A phenylalanine on one helix of the target, with an aspartate a turn away on either side, marked a site where greasy and charged side chains lay close together. The target was a PqqD family protein from an Anaerolineales bacterium, possibly a single domain of it, and the binder was a nanobody.

Target sequence: MTSQLIPAPPAGVISRRLDNETILVSPDAGKIRVLNEVGSHIWQLINGQNNVAAIEAALTAHYNVAPEQVRQDVRAFLDDLTRRGLLEWQTVNTA

Starting nanobody: QVQLVESGGGPVEAGGSLRLSCAASGRTFSNYNVAWFRQAPGKEREFLSVLGPGGRGTSIADSVKGRFTMSRDPAKITVYLQMNGLKPEDTAVYYCAAVIGPLYSPSEGPRYYSDWGQGTQVTVSS

Structure prediction before any mutation:
């Protein structure tokens, strides 16, 4: 089975952009997480249409940071969001 | 879900030094931004310093610049706050706080940190 994993916001997660920050609210825990400018930029790309490589490429183009460092930072961030119930993963299969 | 434990607090005479430690239970700090805050009785939590992975996003408050230094061990398991030239006004409960993810600019507000320790008391006598 060939599949592509694409991160997306779960149903029920509320987000609100204020200036260059993003506030995320989990429906389960009532906990609030505030994303800084970079986290907000990543969150904008989490729209069900970008795989992880596309997100990494966009940040590398924008922030003049080594691609290796971007990859480490993005993957750690997405893993953390997943563990907190703030991210889900969609599998796109080809028939 | 990082459980944080501060240690190294206690009584110290003015002019003395202390080194506080913050350790993560269950995993390393390798991808975390770790900060120190303090809270004196009746006051709000005051930001002291933040240290990101590889030194990115590192910052220190003007009030302690030159006296306090933050560092991370090579295994990235423990974060330290070295406090020199201590004054009675440094008396407070000291907290470490952590958040994972990229930090390409300093994050000094407590709202950015998702994980907090229980604190360690520092008491500086005159």
């Amino acid at each position: 089975m060939t599949s592509q994993l694409i991160p997306a916001p779960p149903a029920g997660v509320i987000s609100r952009r204020l200036d260059n920050e993003t506030i995320l609210v989990s429906p389960d825990a009532g906990k609030i997480r505030v994303l800084n400018e970079v986290g907000s930029h990543i969150w904008q790309l989490i729209n069900g249409q970008n795989n992880v490589a596309a997100i990494e490429a966009a940040l590398t183009a924008h922030y003049n940071v080594a691609p290796e460092q971007v990859r480490q930072d993005v993957r750690a961030f997405l893993d953390d969001l997943t563990r907190r119930g703030l991210l889900e993963w969609q599998t796109v299969n080809t028939a | 879900q990082v459980q944080l434990v501060e240690s190294g607090g206690g009584p110290v005479e003015a002019g003395g030094s202390l080194r506080l430690s913050c350790a993560a239970s269950g995993r390393t700090f390798s991808n975390y931004n770790v900060a120190w805050f303090r809270q004196a009785p009746g006051k709000e939590r005051e930001f002291l310093s933040v240290l990101g992975p590889g030194g990115r996003g590192t910052s220190i408050a003007d009030s302690v610049k030159g006296r306090f230094t933050m560092s991370r061990d090579p295994a990235k398991i423990t974060v330290y706050l070295q406090m020199n030239g201590l004054k009675p006004e440094d008396t407070a409960v000291y907290y470490c706080a952590a958040v994972i993810g990229p930090l390409y600019s300093p994050s000094e507000g407590p709202r950015y940190y998702s994980d907090w320790g229980q604190g360690t008391q520092v008491t500086v006598s005159s």

Residues are numbered sequentially along each chain, without an antibody numbering scheme. All structures and binding changes were computed, and none was measured. Each variant was built on and compared with the baseline, the best design up to that point.

Serine in place of the binder's Asp115, in CDR3, was predicted to weaken binding. The aspartate had only grazed the target's Arg84, but its negative charge may have helped at a distance. The variant could not be placed reliably on the target.

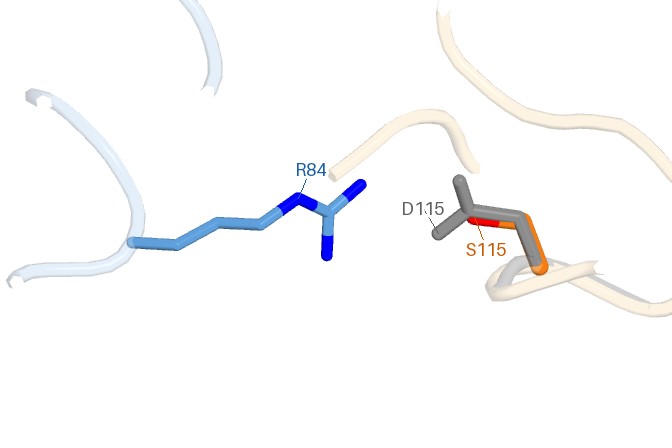
Serine in place of Asp115, overlaid on the baseline pose near Arg84, with the old side chain gray, the new one orange and target residues blue. These views use one predicted model apiece and draw its polar contacts as dashes; the text follows the consensus of the predictions, so the two can differ.

Threonine in place of Pro102 and tyrosine in place of Arg111, both in CDR3, gave a predicted loss and an uncertain pose. The proline had nestled against the target's Val38, Ile42, Asp73 and Phe77, with its backbone hydrogen-bonded to Asn36. The arginine had formed a salt bridge with the target's Glu21. Either replacement could have been responsible.

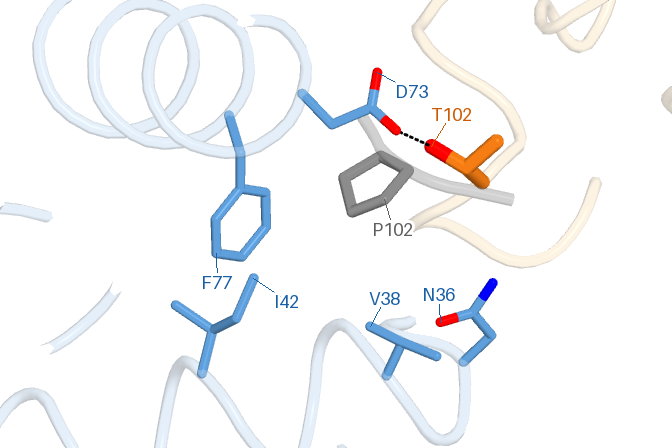
Threonine in place of Pro102, with the target's Asn36, Val38, Ile42, Asp73 and Phe77.

Valine in place of Tyr32 in CDR1, together with lysine in place of Pro102, was expected to reduce affinity. No dependable pose emerged. The tyrosine had made no lasting target contact, so suspicion fell on putting a long, charged lysine into the proline's largely hydrophobic seat, though the pair was not separated.

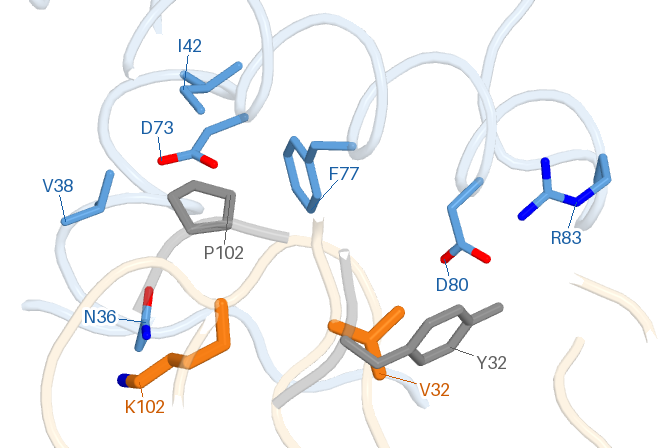
Lysine in place of Pro102 and valine in place of Tyr32, overlaid on the baseline pose near the target's Val38, Phe77 and Asp80.

Valine in place of Arg111, alone, was predicted to weaken binding and left the pose in doubt. The arginine had rested on the target's Val34 while pairing with Glu21. A short, neutral side chain could not supply that salt bridge, which probably mattered in this pose.

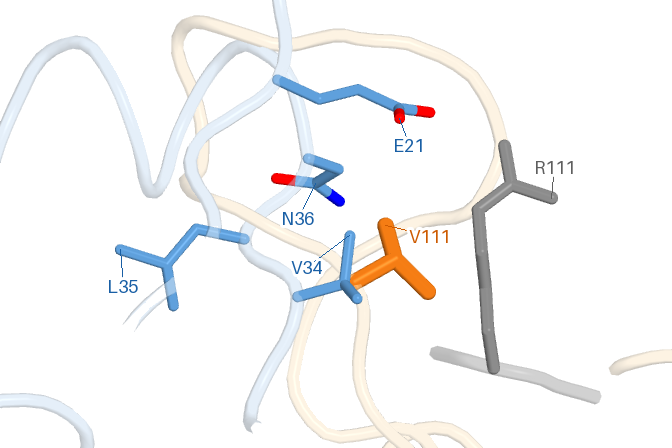
Valine in place of Arg111, overlaid on the baseline pose beside the target's Glu21 and Val34.

With glycine in place of Asp115, the prediction was a loss, without a settled pose. Like serine, glycine removed the negative charge near the target's Arg84, suggesting that the charge counted for more than the faint contact implied.

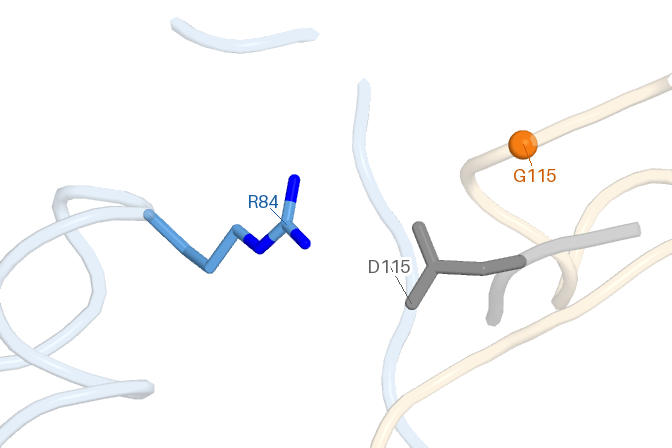
Glycine in place of Asp115, near the target's Arg84.

Phenylalanine in place of Arg27 in CDR1 and arginine in place of Ser114 in CDR3 were together expected to reduce affinity, and the binder's position became unclear. Arg27 had held no steady contact, whereas Ser114 had hydrogen-bonded to the target's Arg84. Bringing another positive charge to that spot was one plausible cause.

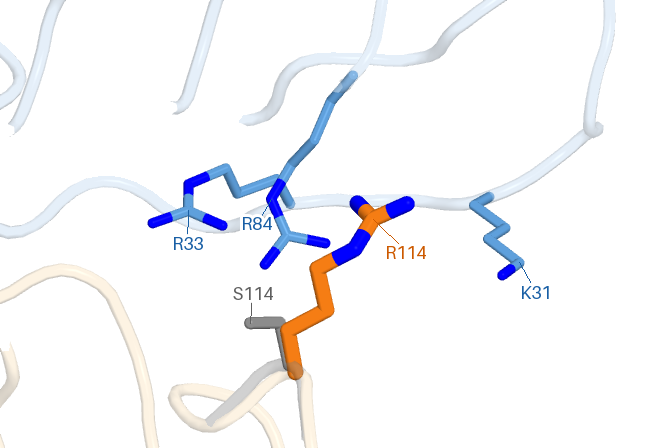
Arginine in place of Ser114, overlaid on the baseline pose near the target's Lys31, Arg33 and Arg84.

Isoleucine in place of Pro102 with arginine in place of Leu103 brought a predicted loss and no trustworthy pose. The leucine had merely brushed the target's Asn36. Isoleucine kept position 102 hydrophobic but lacked the ring that restrains a proline's backbone, so shape may have mattered, unless the new arginine was to blame.

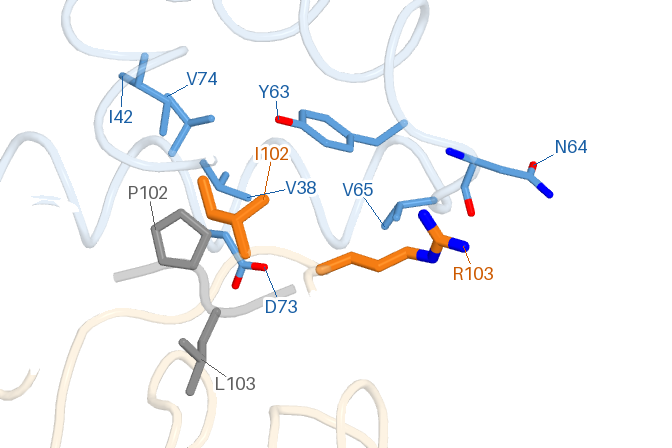
Isoleucine in place of Pro102 and arginine in place of Leu103, with target residues including Val38, Ile42, Tyr63 and Asp73.

Isoleucine in place of Tyr112, in CDR3, was predicted to weaken binding. The tyrosine had lain against the target's Glu21, Val34 and Asn36 and hydrogen-bonded to Glu21. Isoleucine offered neither a flat ring nor a hydroxyl, which may explain why the variant found no clear pose.

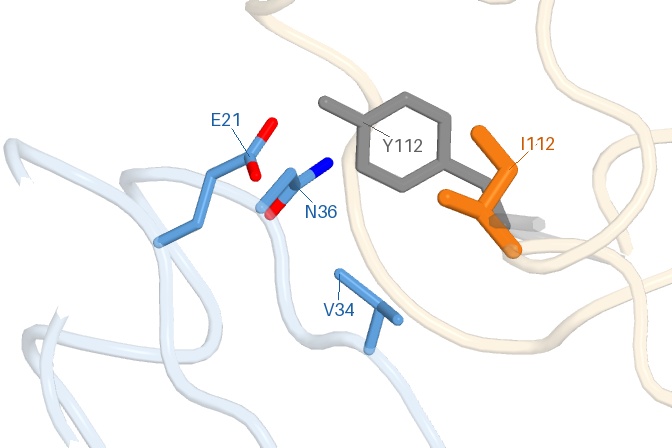
Isoleucine in place of Tyr112, overlaid on the baseline pose beside the target's Glu21, Val34 and Asn36.

Alanine in place of Ile100, in CDR3, was expected to reduce affinity. The isoleucine had leaned on Ala76 and Asp80 of the target helix, and a lone methyl group probably covered too little of that surface. The resulting pose was unreliable.

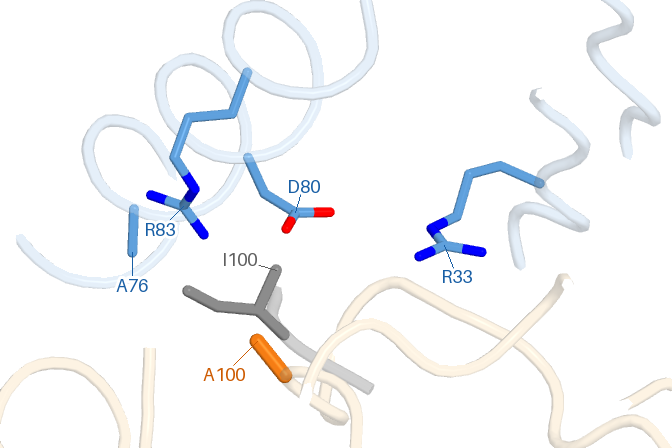
Alanine in place of Ile100, with the target's Arg33, Ala76, Asp80 and Arg83.

For leucine in place of Gly101, the model predicted a loss and could not settle on a pose. This CDR3 glycine had just reached the target's Phe77. There may have been no room for a side chain, or the loop may have needed a bend that glycine adopts most easily.

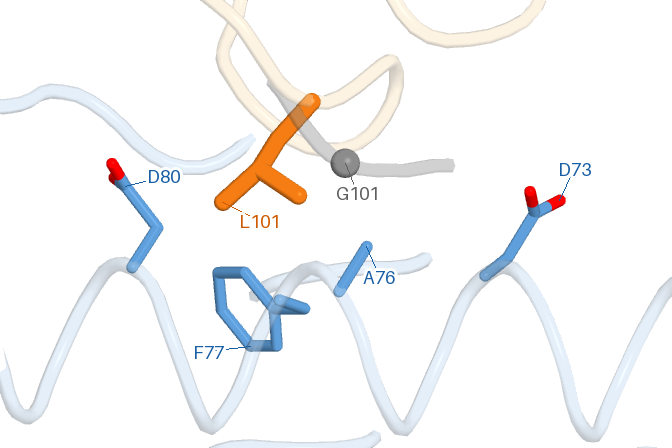
Leucine in place of Gly101, with the target's Asp73, Ala76, Phe77 and Asp80.

Histidine in place of Pro102 was predicted to weaken binding, with the pose again unresolved. This variant changed the proline alone, and suggested that a larger, polar ring was a poor substitute among the target's Val38, Ile42 and Phe77.

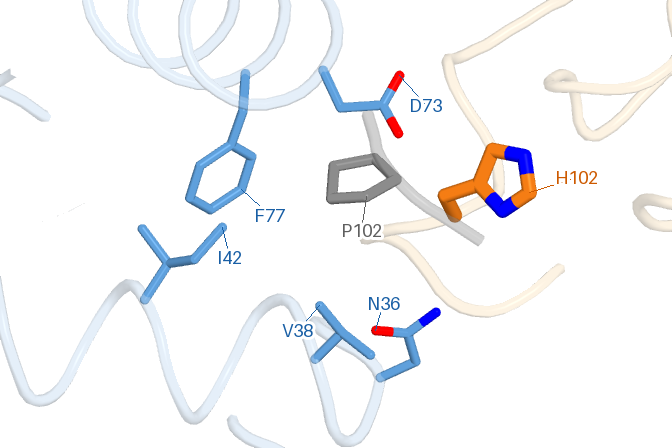
Histidine in place of Pro102, with the target's Asn36, Val38, Ile42, Asp73 and Phe77.

Glycine in place of Ser105, in CDR3, gave a large predicted gain and was carried into the baseline. The serine had made no consistent contact, and the glycine only skimmed the target's Asn36 and Val38, so its own contacts did not explain the result. Extra backbone freedom may have let the loop sit better. In the new baseline, the binder's Asp115 formed a salt bridge with the target's Arg84.

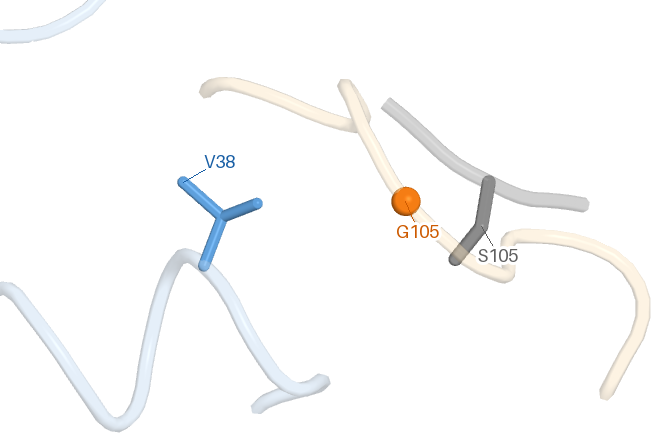
Glycine in place of Ser105, near the target's Val38.

Phenylalanine in place of Gly101, combined with lysine in place of Asp115, was expected to reduce affinity sharply. No credible pose remained. One replacement added bulk where glycine had lightly met the target's Asp73 and Phe77, and the other reversed the charge paired with Arg84. Both could have contributed.

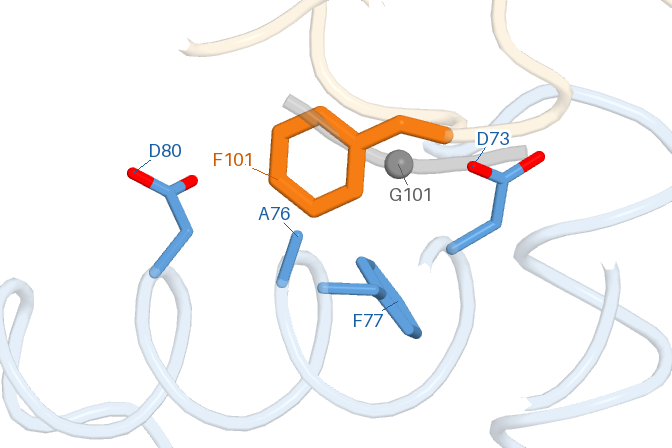
Phenylalanine in place of Gly101, with the target's Asp73, Ala76, Phe77 and Asp80.

Threonine in place of Arg56 in CDR2 and valine in place of Pro102 produced a large predicted loss and an ill-defined pose. The arginine had hydrogen-bonded to the target's Gln69 and Gln72, probably beyond a threonine's reach. The proline's fit against the target's Val38, Ile42, Asp73 and Phe77 was put at risk in the same step.

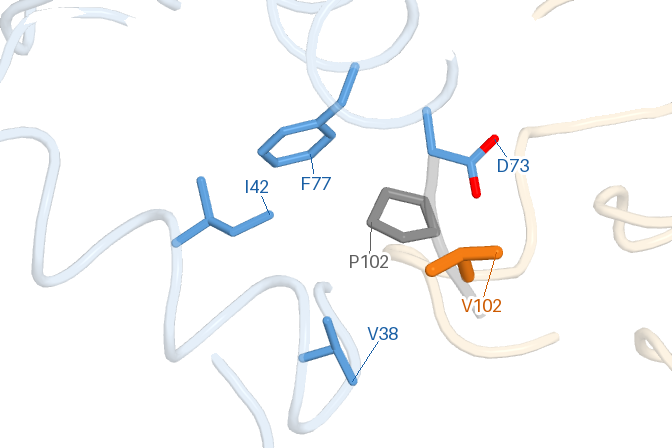
Valine in place of Pro102, with the target's Val38, Ile42, Asp73 and Phe77.

Phenylalanine in place of Ile100 was predicted to weaken binding greatly. The isoleucine had sat on the target's Ala76 and Asp80, with a backbone hydrogen bond to Arg33. The variant had no convincing pose, perhaps because the loop as it stood could not accommodate the larger ring.

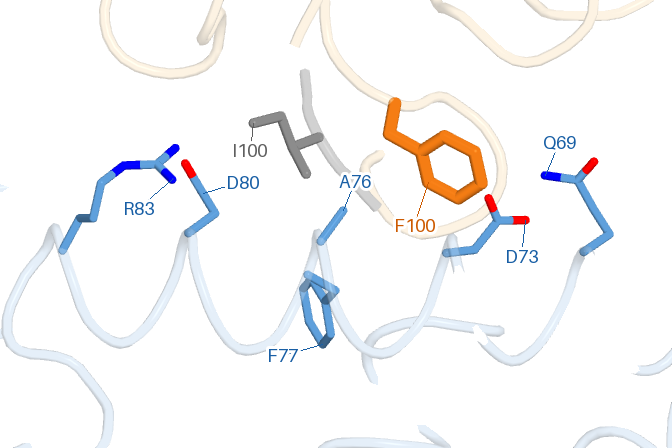
Phenylalanine in place of Ile100, with target residues including Ala76, Phe77, Asp80 and Arg83.

Phenylalanine in place of Tyr104, in CDR3, was expected to reduce affinity. The ring still lay against the target's Val38, Tyr63, Val65, Val70 and Asp73, but the hydrogen bond to Asp73 went with the hydroxyl. Small contact shifts at the binder's Gly101 and Pro102 accompanied the change. In this pose, a ring beside that carboxylate seemed to do better with a hydrogen-bond donor.

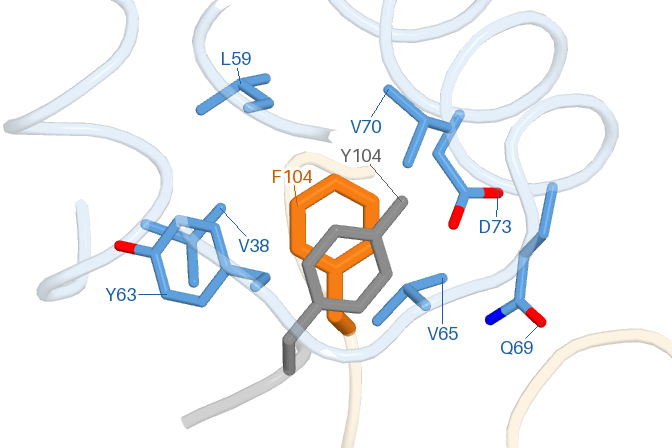
Phenylalanine in place of Tyr104, with target residues including Val38, Tyr63, Val65, Val70 and Asp73.

Phenylalanine in place of Ile100, together with proline in place of Leu103, was predicted to strengthen binding, and both entered the baseline. The pose shifted. Phe100 now lay among the target's Arg33, Leu35, Phe77, Asp80 and Leu81, a largely hydrophobic setting suited to an aromatic ring, and made a backbone-to-backbone hydrogen bond with Asn36. The binder's Asn31 gained a hydrogen bond to Asp80, and its Arg56 a salt bridge with Asp73, while its Arg111 and Tyr112 lost their bonds to Glu21.

Position 103 only traded a faint contact with the target's Asn36 for one with Asp73. Yet the same phenylalanine without the proline had given a large predicted loss, so the proline probably reshaped the loop to let the ring in. It was never tried alone.

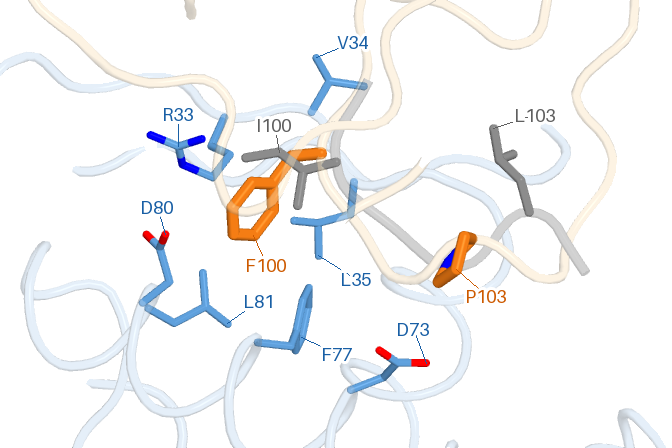
Phenylalanine in place of Ile100 and proline in place of Leu103, with the old binder overlaid on the new pose near the target's Arg33, Leu35, Phe77 and Leu81.

Aspartate in place of Arg27 and asparagine in place of Tyr104 were expected to enhance affinity, and both were kept. Arg27 had faced like charges on the target's Arg33 and Arg84, whereas the aspartate formed salt bridges with both. Nearby, the binder's Ser30 gained hydrogen bonds to Asp80 and Arg84, and its Asn31 gained one to the backbone of Ala76. Asn104 kept only light contacts where the tyrosine, already without its hydrogen bond to Asp73, had packed broadly, and the binder's Pro102 lost touch with Ile42. The charge reversal was the likelier source of the predicted gain, but neither replacement was isolated.

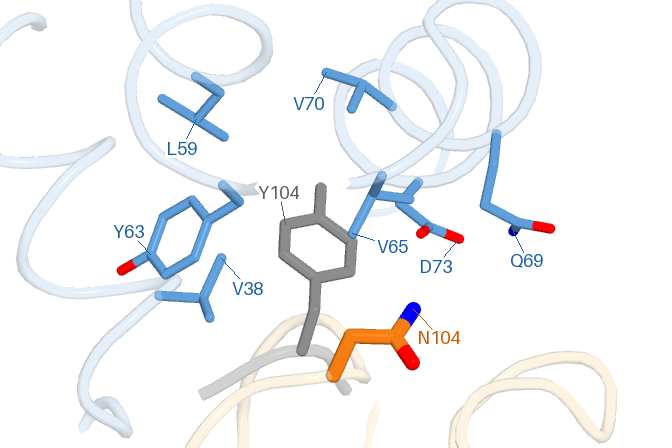
Asparagine in place of Tyr104, with target residues including Val38, Val65, Gln69 and Asp73.

That variant was the best overall, carrying Asp27, Phe100, Pro103, Asn104 and Gly105. Its interface was modelled with confidence, and it was predicted to bind far more strongly than the starting nanobody.

Final nanobody: QVQLVESGGGPVEAGGSLRLSCAASGDTFSNYNVAWFRQAPGKEREFLSVLGPGGRGTSIADSVKGRFTMSRDPAKITVYLQMNGLKPEDTAVYYCAAVFGPPNGPSEGPRYYSDWGQGTQVTVSS

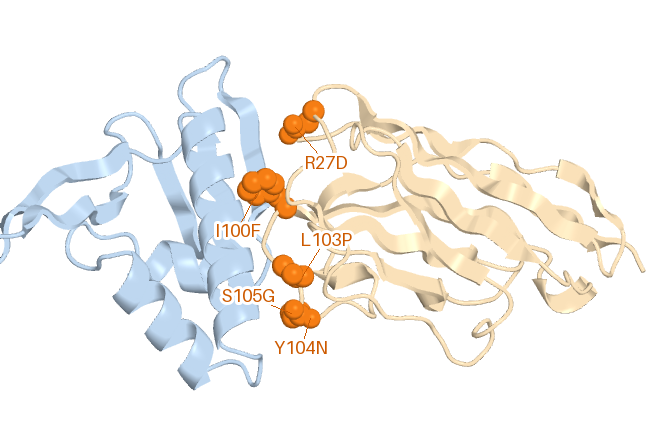
The final complex, with the target pale blue, the binder pale orange and side chains that differ from the start as orange spheres.

The predictions favored a CDR3 shaped to the hydrophobic surface around the target's Phe77. That meant proline at binder position 102 against Val38 and Phe77, and an aromatic ring at 100 reaching Leu35 and Leu81, provided proline occupied 103. Both 100 and 102 made backbone hydrogen bonds to the target's Asn36, and glycine was preferred at 101 and 105.

Around that core, the predictions favored complementary polar groups: an acid at binder position 27 for the target's Arg33 and Arg84, small hydrogen-bonding side chains at 30 and 31 for Asp80, and arginine at 56 for Asp73. They argued against replacing Pro102, adding bulk at 101, removing the acid at 115 or bringing positive charge toward Arg84. The binder's Arg111, Tyr112 and Tyr104 were favored in the earlier pose, but their side-chain bonds were absent from the final one, so each was worth judging afresh once the pose had moved.